# Changing a nanobody against a HicB-like antitoxin

The target is the bacterial HicB-like antitoxin of toxin-antitoxin system domain-containing protein.

Target sequence: MPHYIAIVHKDDSSAYGISFPDLPGCFSAADGEGEILPNAMEALELYFEDVSDHPAPKGIEEVRAMPQIAADLTSGAYLIAVPYRFNGGKSQRVNITLPKGLLRLIDEEAARRKMTRSAFIGQAAEREVLE

Starting nanobody, numbered sequentially along the chain: EVQLVESGGGLVQPGGSLTLSCAASGFTGPRTITAWYRQAPGKKRELVAGVFSSAYKEYMDSVKGRFTISRDNAKNSVYLQMNSLRAEDTAVYYCAAMEVSNASQWYWGQGTLVTVSS

The predicted pose of the binder on its target:
Amino acid sequence: MPHYIAIVHKDDSSAYGISFPDLPGCFSAADGEGEILPNAMEALELYFEDVSDHPAPKGIEEVRAMPQIAADLTSGAYLIAVPYRFNGGKSQRVNITLPKGLLRLIDEEAARRKMTRSAFIGQAAEREVLE
Amino acid sequence: EVQLVESGGGLVQPGGSLTLSCAASGFTGPRTITAWYRQAPGKKRELVAGVFSSAYKEYMDSVKGRFTISRDNAKNSVYLQMNSLRAEDTAVYYCAAMEVSNASQWYWGQGTLVTVSS
Repeated sequence: MPHYIAIVHKDDSSAYGISFPDLPGCFSAADGEGEILPNAMEALELYFEDVSDHPAPKGIEEVRAMPQIAADLTSGAYLIAVPYRFNGGKSQRVNITLPKGLLRLIDEEAARRKMTRSAFIGQAAEREVLE
Repeated sequence: EVQLVESGGGLVQPGGSLTLSCAASGFTGPRTITAWYRQAPGKKRELVAGVFSSAYKEYMDSVKGRFTISRDNAKNSVYLQMNSLRAEDTAVYYCAAMEVSNASQWYWGQGTLVTVSS
């Protein structure tokens, strides 16, 4: 799972500013610390919604060495690694065919986990693709 | 209802200056992220400058030192001061904003044309 490095700015107000050095124009913000990561992840999903070309993420050491980032870190900003799943954004409706017995097992396990069929299948496929 | 209205575009000679303004209204939350984007003919829309607050600003490399973004929270307005303009700065410039409380929705103005030509 790729991670894009974000820089988090905290000013004297209560808000946090979030931007991505690798991704020009990918901005977010948060009113509290607990919202930083979820909002940053949503910003990535929106940024890539209509984009097929995903830049390779820089590592944290490479980002830290960028002149503007280094200056911001001296002023109290900090870096976080924000995960992005390439296929985790907008859902598409598809039709598939599965063996009857397998589908029954899928539905039983999804129900046990309180998930939809689609959510279970997507999670299982993601595990196989990204491992 | 959120509205963004750009103004200040026009024809200007190379080396000249122009100030773009974006008046914002209708936001329900106290904090917004604002930015200027541009789109030249045949090119993708690209970030020019962004500001979260008056203290935090980002610029694309090609405009650093020439353009300055600023925000006046009392007037709900965002400005882009463009100096030392070049022919390659010719584009439609768009104001964009997002409310912090609704990070999934960006709002866009209709754009203002800047032409840099002799």

All structures and binding outcomes here are a model's predictions, not measurements.

## Round 1: S54N

S54, in the binder's CDR2, becomes asparagine. The model cannot place the starting design reliably, so the serine has no defined partners.

The variant ranks far better. It settles onto the target, with N54 hydrogen bonding to target H9. The longer amide side chain may reach a partner that serine cannot. This design becomes the baseline.

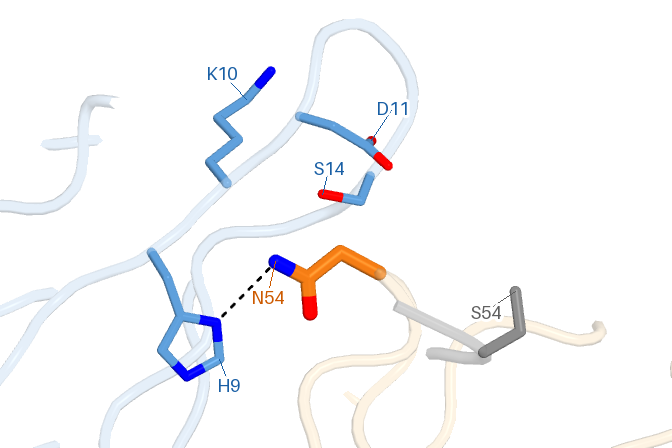
S54N near target H9, K10, D11 and S14, with the old binder laid onto the new pose (old side chain gray, new one orange, target residues blue). Only one of the repeated predictions is pictured each time, with dashes for its possible hydrogen bonds; the text goes by what most predictions agree on, which may be fewer bonds.

## Round 2: R31Y/N54D

Binder R31 in CDR1, which forms a salt bridge with target D31, becomes tyrosine. Binder N54, the partner of target H9, becomes aspartate.

By the model, this design is far less likely to bind, and its placement becomes uncertain. Tyrosine cannot form the salt bridge, and aspartate brings negative charge near target D11. Either could be responsible, and neither is kept.

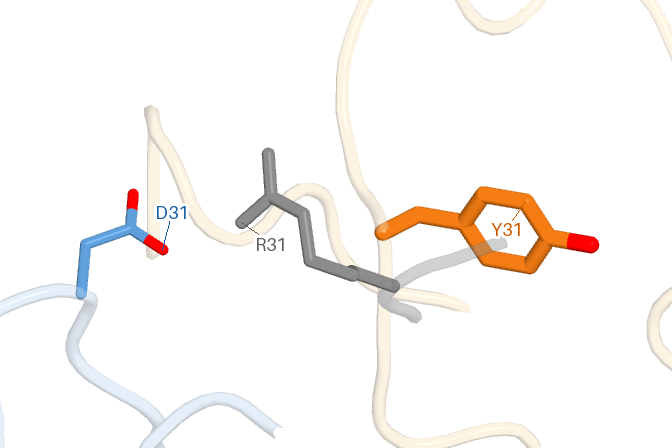
R31Y beside target D31, with the variant laid onto the earlier design's pose.

## Round 3: V100W

V100 in CDR3 rests against target A15, A29, A30 and D31. This round substitutes tryptophan.

The result is a poorer predicted binder, so valine stays. W100 contacts target S28 and A29, while binder I33 and M98 both lose touch with S28. The large ring probably fits poorly in the valine's space and displaces its neighbours.

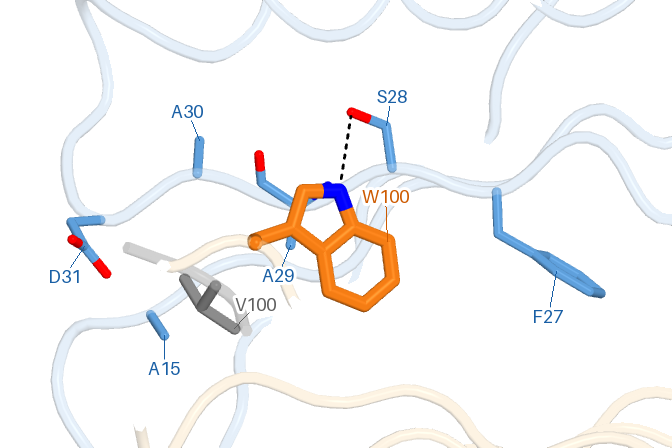
V100W with target A15 and the stretch from F27 to D31.

## Round 4: R31Y

Tyrosine again replaces binder R31, the salt-bridge partner of target D31, this time as the only change.

The design ranks worse and is dropped. Y31 only grazes target A15, and binder I33 loses target S28. The charge pair therefore seems useful. Because the setback is smaller than in round 2, N54D probably added to the damage there.

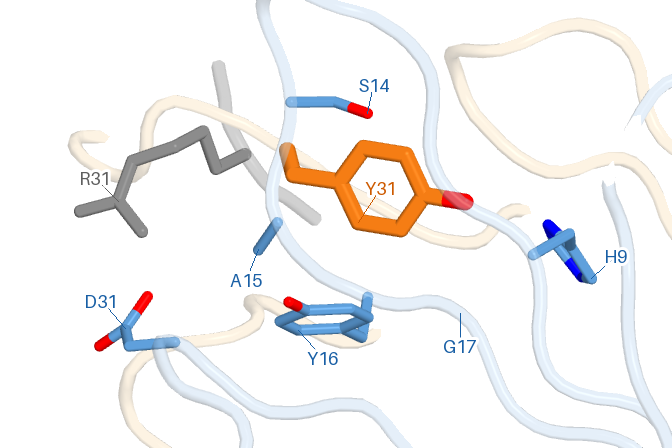
R31Y with target H9, S14, A15, Y16, G17 and D31.

## Round 5: V100A

Binder V100, lying against target A15, A29, A30 and D31, now becomes alanine.

The change is predicted to be helpful and joins the baseline. A100 keeps target A29 and A30, while binder N54 gains contact with target K10 and binder M98 with target A29. Although alanine itself touches less, its small size may let the surrounding loops sit closer.

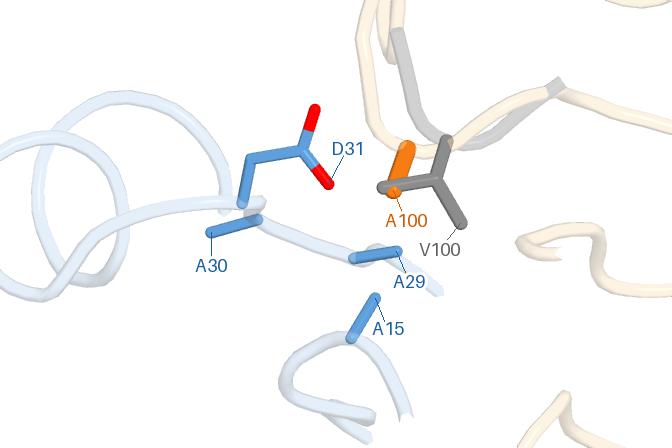
V100A with target A15, A29, A30 and D31.

## Round 6: A100R

Arginine replaces binder A100, which sits against target A29 and A30, close to the acidic D31.

This variant is far inferior by the score, and alanine remains. R100 does form a salt bridge with target D31, but binder R31 loses its own, along with its contacts to target A15 and the S13 backbone. The new arginine appears to compete with the existing one. Added packing by binder T32 and F52 does not compensate.

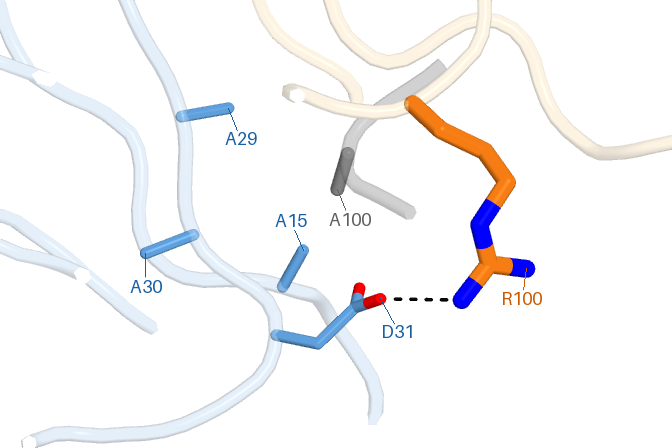
A100R with target A15, A29, A30 and D31.

## Round 7: Y56H/A103G

Y56 in CDR2 touches target H9 and D72 and hydrogen bonds to the latter. A103 in CDR3 touches target N39. They become histidine and glycine.

Together they rank better and are carried forward. H56 keeps only the contact with target H9. The G103 backbone hydrogen bonds to target S28 and to the backbone of A29, and binder E58 gains a bond to target S19, although binder R31 and S53 lose bonds to the target backbone. Glycine's flexibility may let CDR3 approach the target strand, but neither change is tested alone.

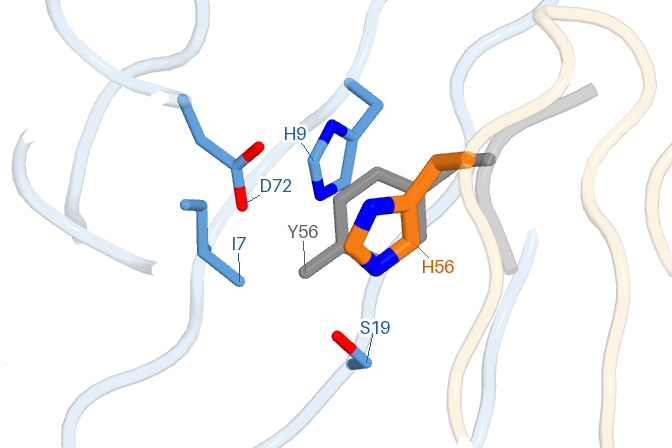
Y56H with target I7, H9, S19 and D72.

## Round 8: N102R/S104Q

In CDR3, N102 has no lasting partner on the target, while S104 touches and hydrogen bonds to E42 on a target helix. They become arginine and glutamine.

The pair is predicted to be very harmful and is discarded. R102 finds no stable partner either. Q104 bonds to target S28 and the backbones of A29 and N39, while binder G103 loses its bonds to target S28 and A29, and binder M98 leaves target F27. Glutamine may be taking over sites that held the loop's backbone.

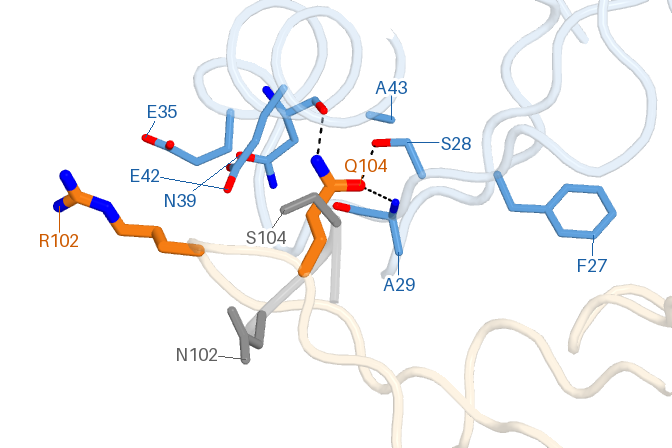
S104Q and N102R, with target residues including S28, A29, N39 and E42.

## Round 9: S53P/M98V

S53 in CDR2 hydrogen bonds to target D11, and M98 in CDR3 lies across target F27, S28 and A29. They become proline and valine.

This gives a better predicted binder and a new baseline. P53 fits against target A15 and G17, while V98 touches only S28. In CDR1, P30 gains a backbone bond with target A15, I33 regains target S28, and A35 meets target F27. Binder G103 gives up its bond to target A29. Closer seating of CDR1 may explain the gain, though the credit cannot be divided between the changes.

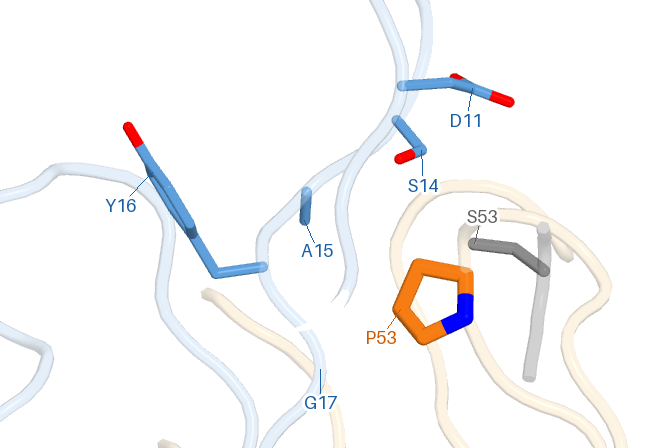
S53P with target D11, S14, A15, Y16 and G17.

## Round 10: P53D

Aspartate replaces binder P53, which contacts target A15 and G17.

The variant is inferior by the score, so proline stays. D53 touches target S14 and bonds to the A15 backbone, but CDR1 loses the P30 backbone bond, the R31 salt bridge and the I33 contact with target S28. A charged side chain probably suits this spot less well than a compact, nonpolar ring.

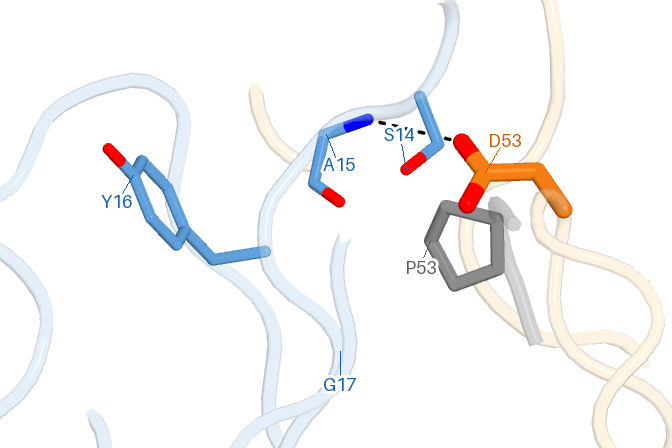
P53D with target S14, A15, Y16 and G17.

## Round 11: I33V/Q105R

I33 in CDR1, which leans on target F27 and S28, becomes valine. Q105 in CDR3, which makes no consistent target contact, becomes arginine.

The ranking is about the same, and the baseline stands. V33 keeps target F27 but not S28, R105 stays unengaged, and binder H56 loses a hydrogen bond to target H9. Valine may preserve enough of the hydrophobic contact with F27.

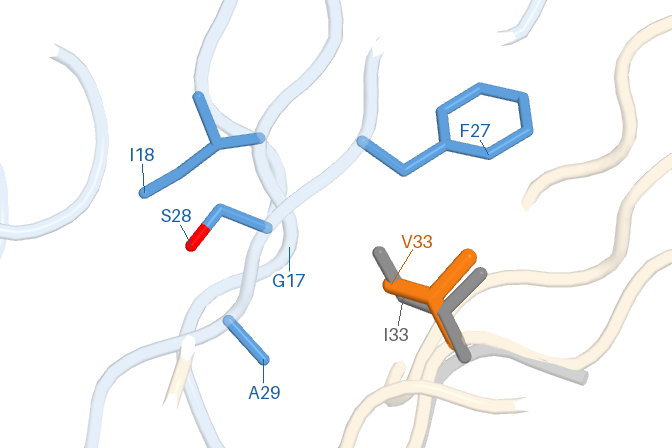
I33V with target G17, I18, F27, S28 and A29.

## Round 12: N102R

Binder N102, still without a regular partner on the target, becomes arginine with no accompanying change.

The change is predicted to be harmless but offers no clear gain, and it is not kept. Binder S104 picks up a bond to the target N39 backbone. R102 itself holds on to nothing on the target, which probably explains why it is tolerated.

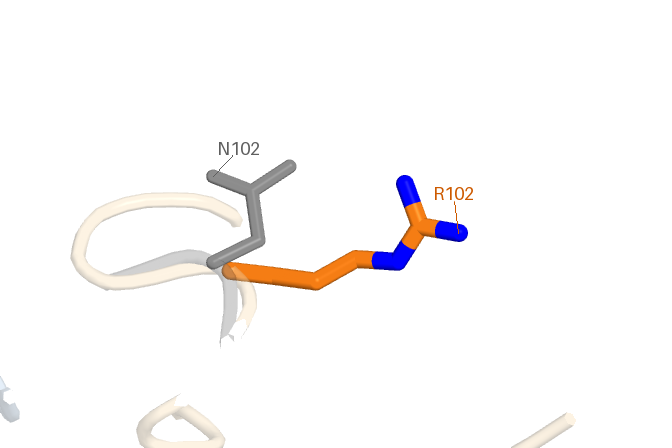
N102R, with no target residue close enough to draw.

## Round 13: A35F/A100K

Binder A35 touches target F27, and binder A100 touches target A29, A30 and D31. They become phenylalanine and lysine.

The design ranks far worse, so both alanines remain. The model finds no dependable placement, leaving no contacts to interpret. Crowding is plausible, since lysine resembles the arginine of round 6 and phenylalanine adds bulk where a methyl group already reaches the target. Their effects cannot be separated here.

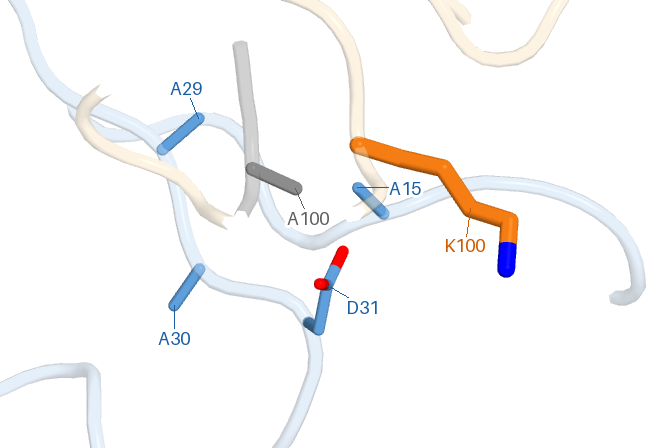
A100K with target A15, A29, A30 and D31.

## Round 14: P53W

Tryptophan takes the place of binder P53, next to target A15 and G17.

The model makes this variant much less likely to bind, and it is set aside. W53 bonds to target D11 and spreads over A15, Y16, G17 and A29. Yet binder P30, R31 and I33 lose the same interactions as in round 10. Broad contact at position 53 seems not to repay disturbing CDR1.

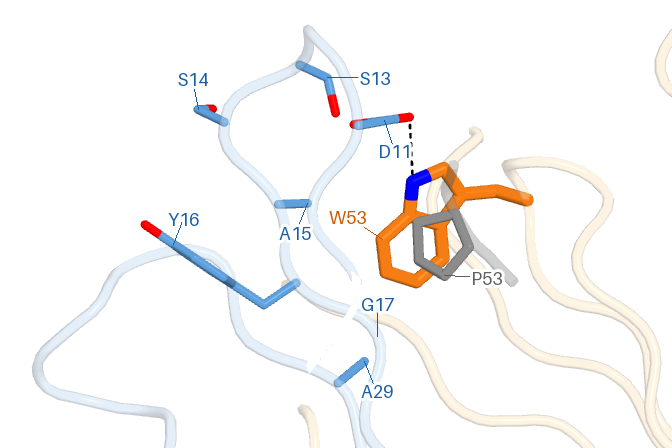
P53W with target residues including D11, A15, Y16, G17 and A29.

## Round 15: N102R/S104Q

The changes of round 8 return on a baseline that now carries S53P/M98V. Binder N102 has no persistent target contact, and binder S104 bonds to target E42.

This time the variant ranks about level with the baseline, which is retained. R102 remains unpartnered. Q104 bonds to target S28 and the A29 backbone and touches N39 and E42. Binder V98 and G103 lose target S28, and binder A35 loses target F27.

The contacts do not fully explain the contrast with round 8. Perhaps there is less to lose, as this baseline already lacks the G103 bond to target A29.

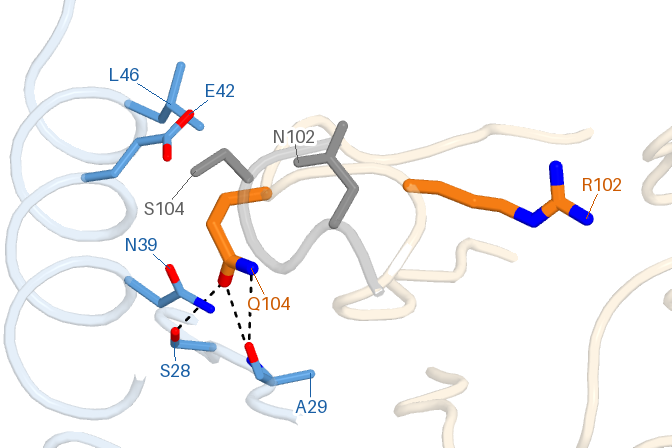
S104Q and N102R, with target S28, A29, N39, E42 and L46.

## The resulting design: S53P/S54N/Y56H/M98V/V100A/A103G

The best design comes from round 9. It ranks far better than the start, and its interface is predicted with confidence.

Final sequence: EVQLVESGGGLVQPGGSLTLSCAASGFTGPRTITAWYRQAPGKKRELVAGVFPNAHKEYMDSVKGRFTISRDNAKNSVYLQMNSLRAEDTAVYYCAAVEASNGSQWYWGQGTLVTVSS

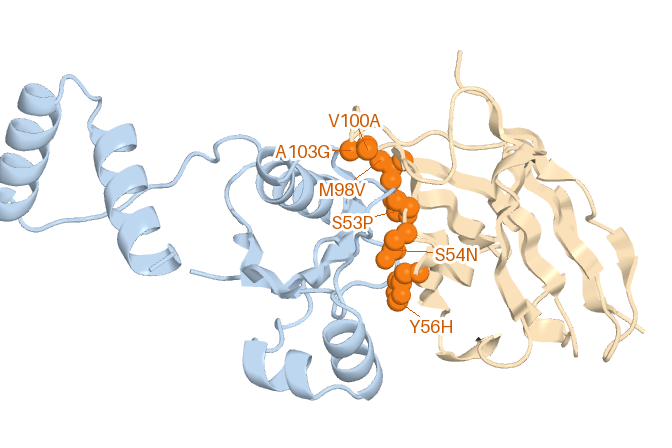
The whole final complex, with the target pale blue, the binder pale orange and side chains that differ from the start as orange spheres.

## What this target wants from a binder

The predictions favor a hydrophobic surface around target F27, supplied by binder I33, A35, L47, F52 and W106. F52 also covers target H9 and G17 to S19. Polar contacts border this patch: binder Y37 bonds to the target G25 backbone, and binder H56, E58 and S104 bond to target H9, S19 and E42, respectively. Several of these positions are never varied, so their importance is inferred from the structure.

Single changes give firmer guidance. They favor asparagine at binder position 54, beside target H9 to D11, arginine at binder position 31 to pair with target D31, and alanine at binder position 100, against target A29 to D31. Proline at binder position 53 outranks aspartate and tryptophan. Binder H56, V98 and G103, whose backbone bonds to target S28, have support only from paired changes, while position 102 tolerates arginine in the final design.

The predictions disfavor bulky side chains at binder positions 53 and 100, acidic ones at 53 and probably 54, and new contacts that cost the binder its salt bridge from R31 to target D31.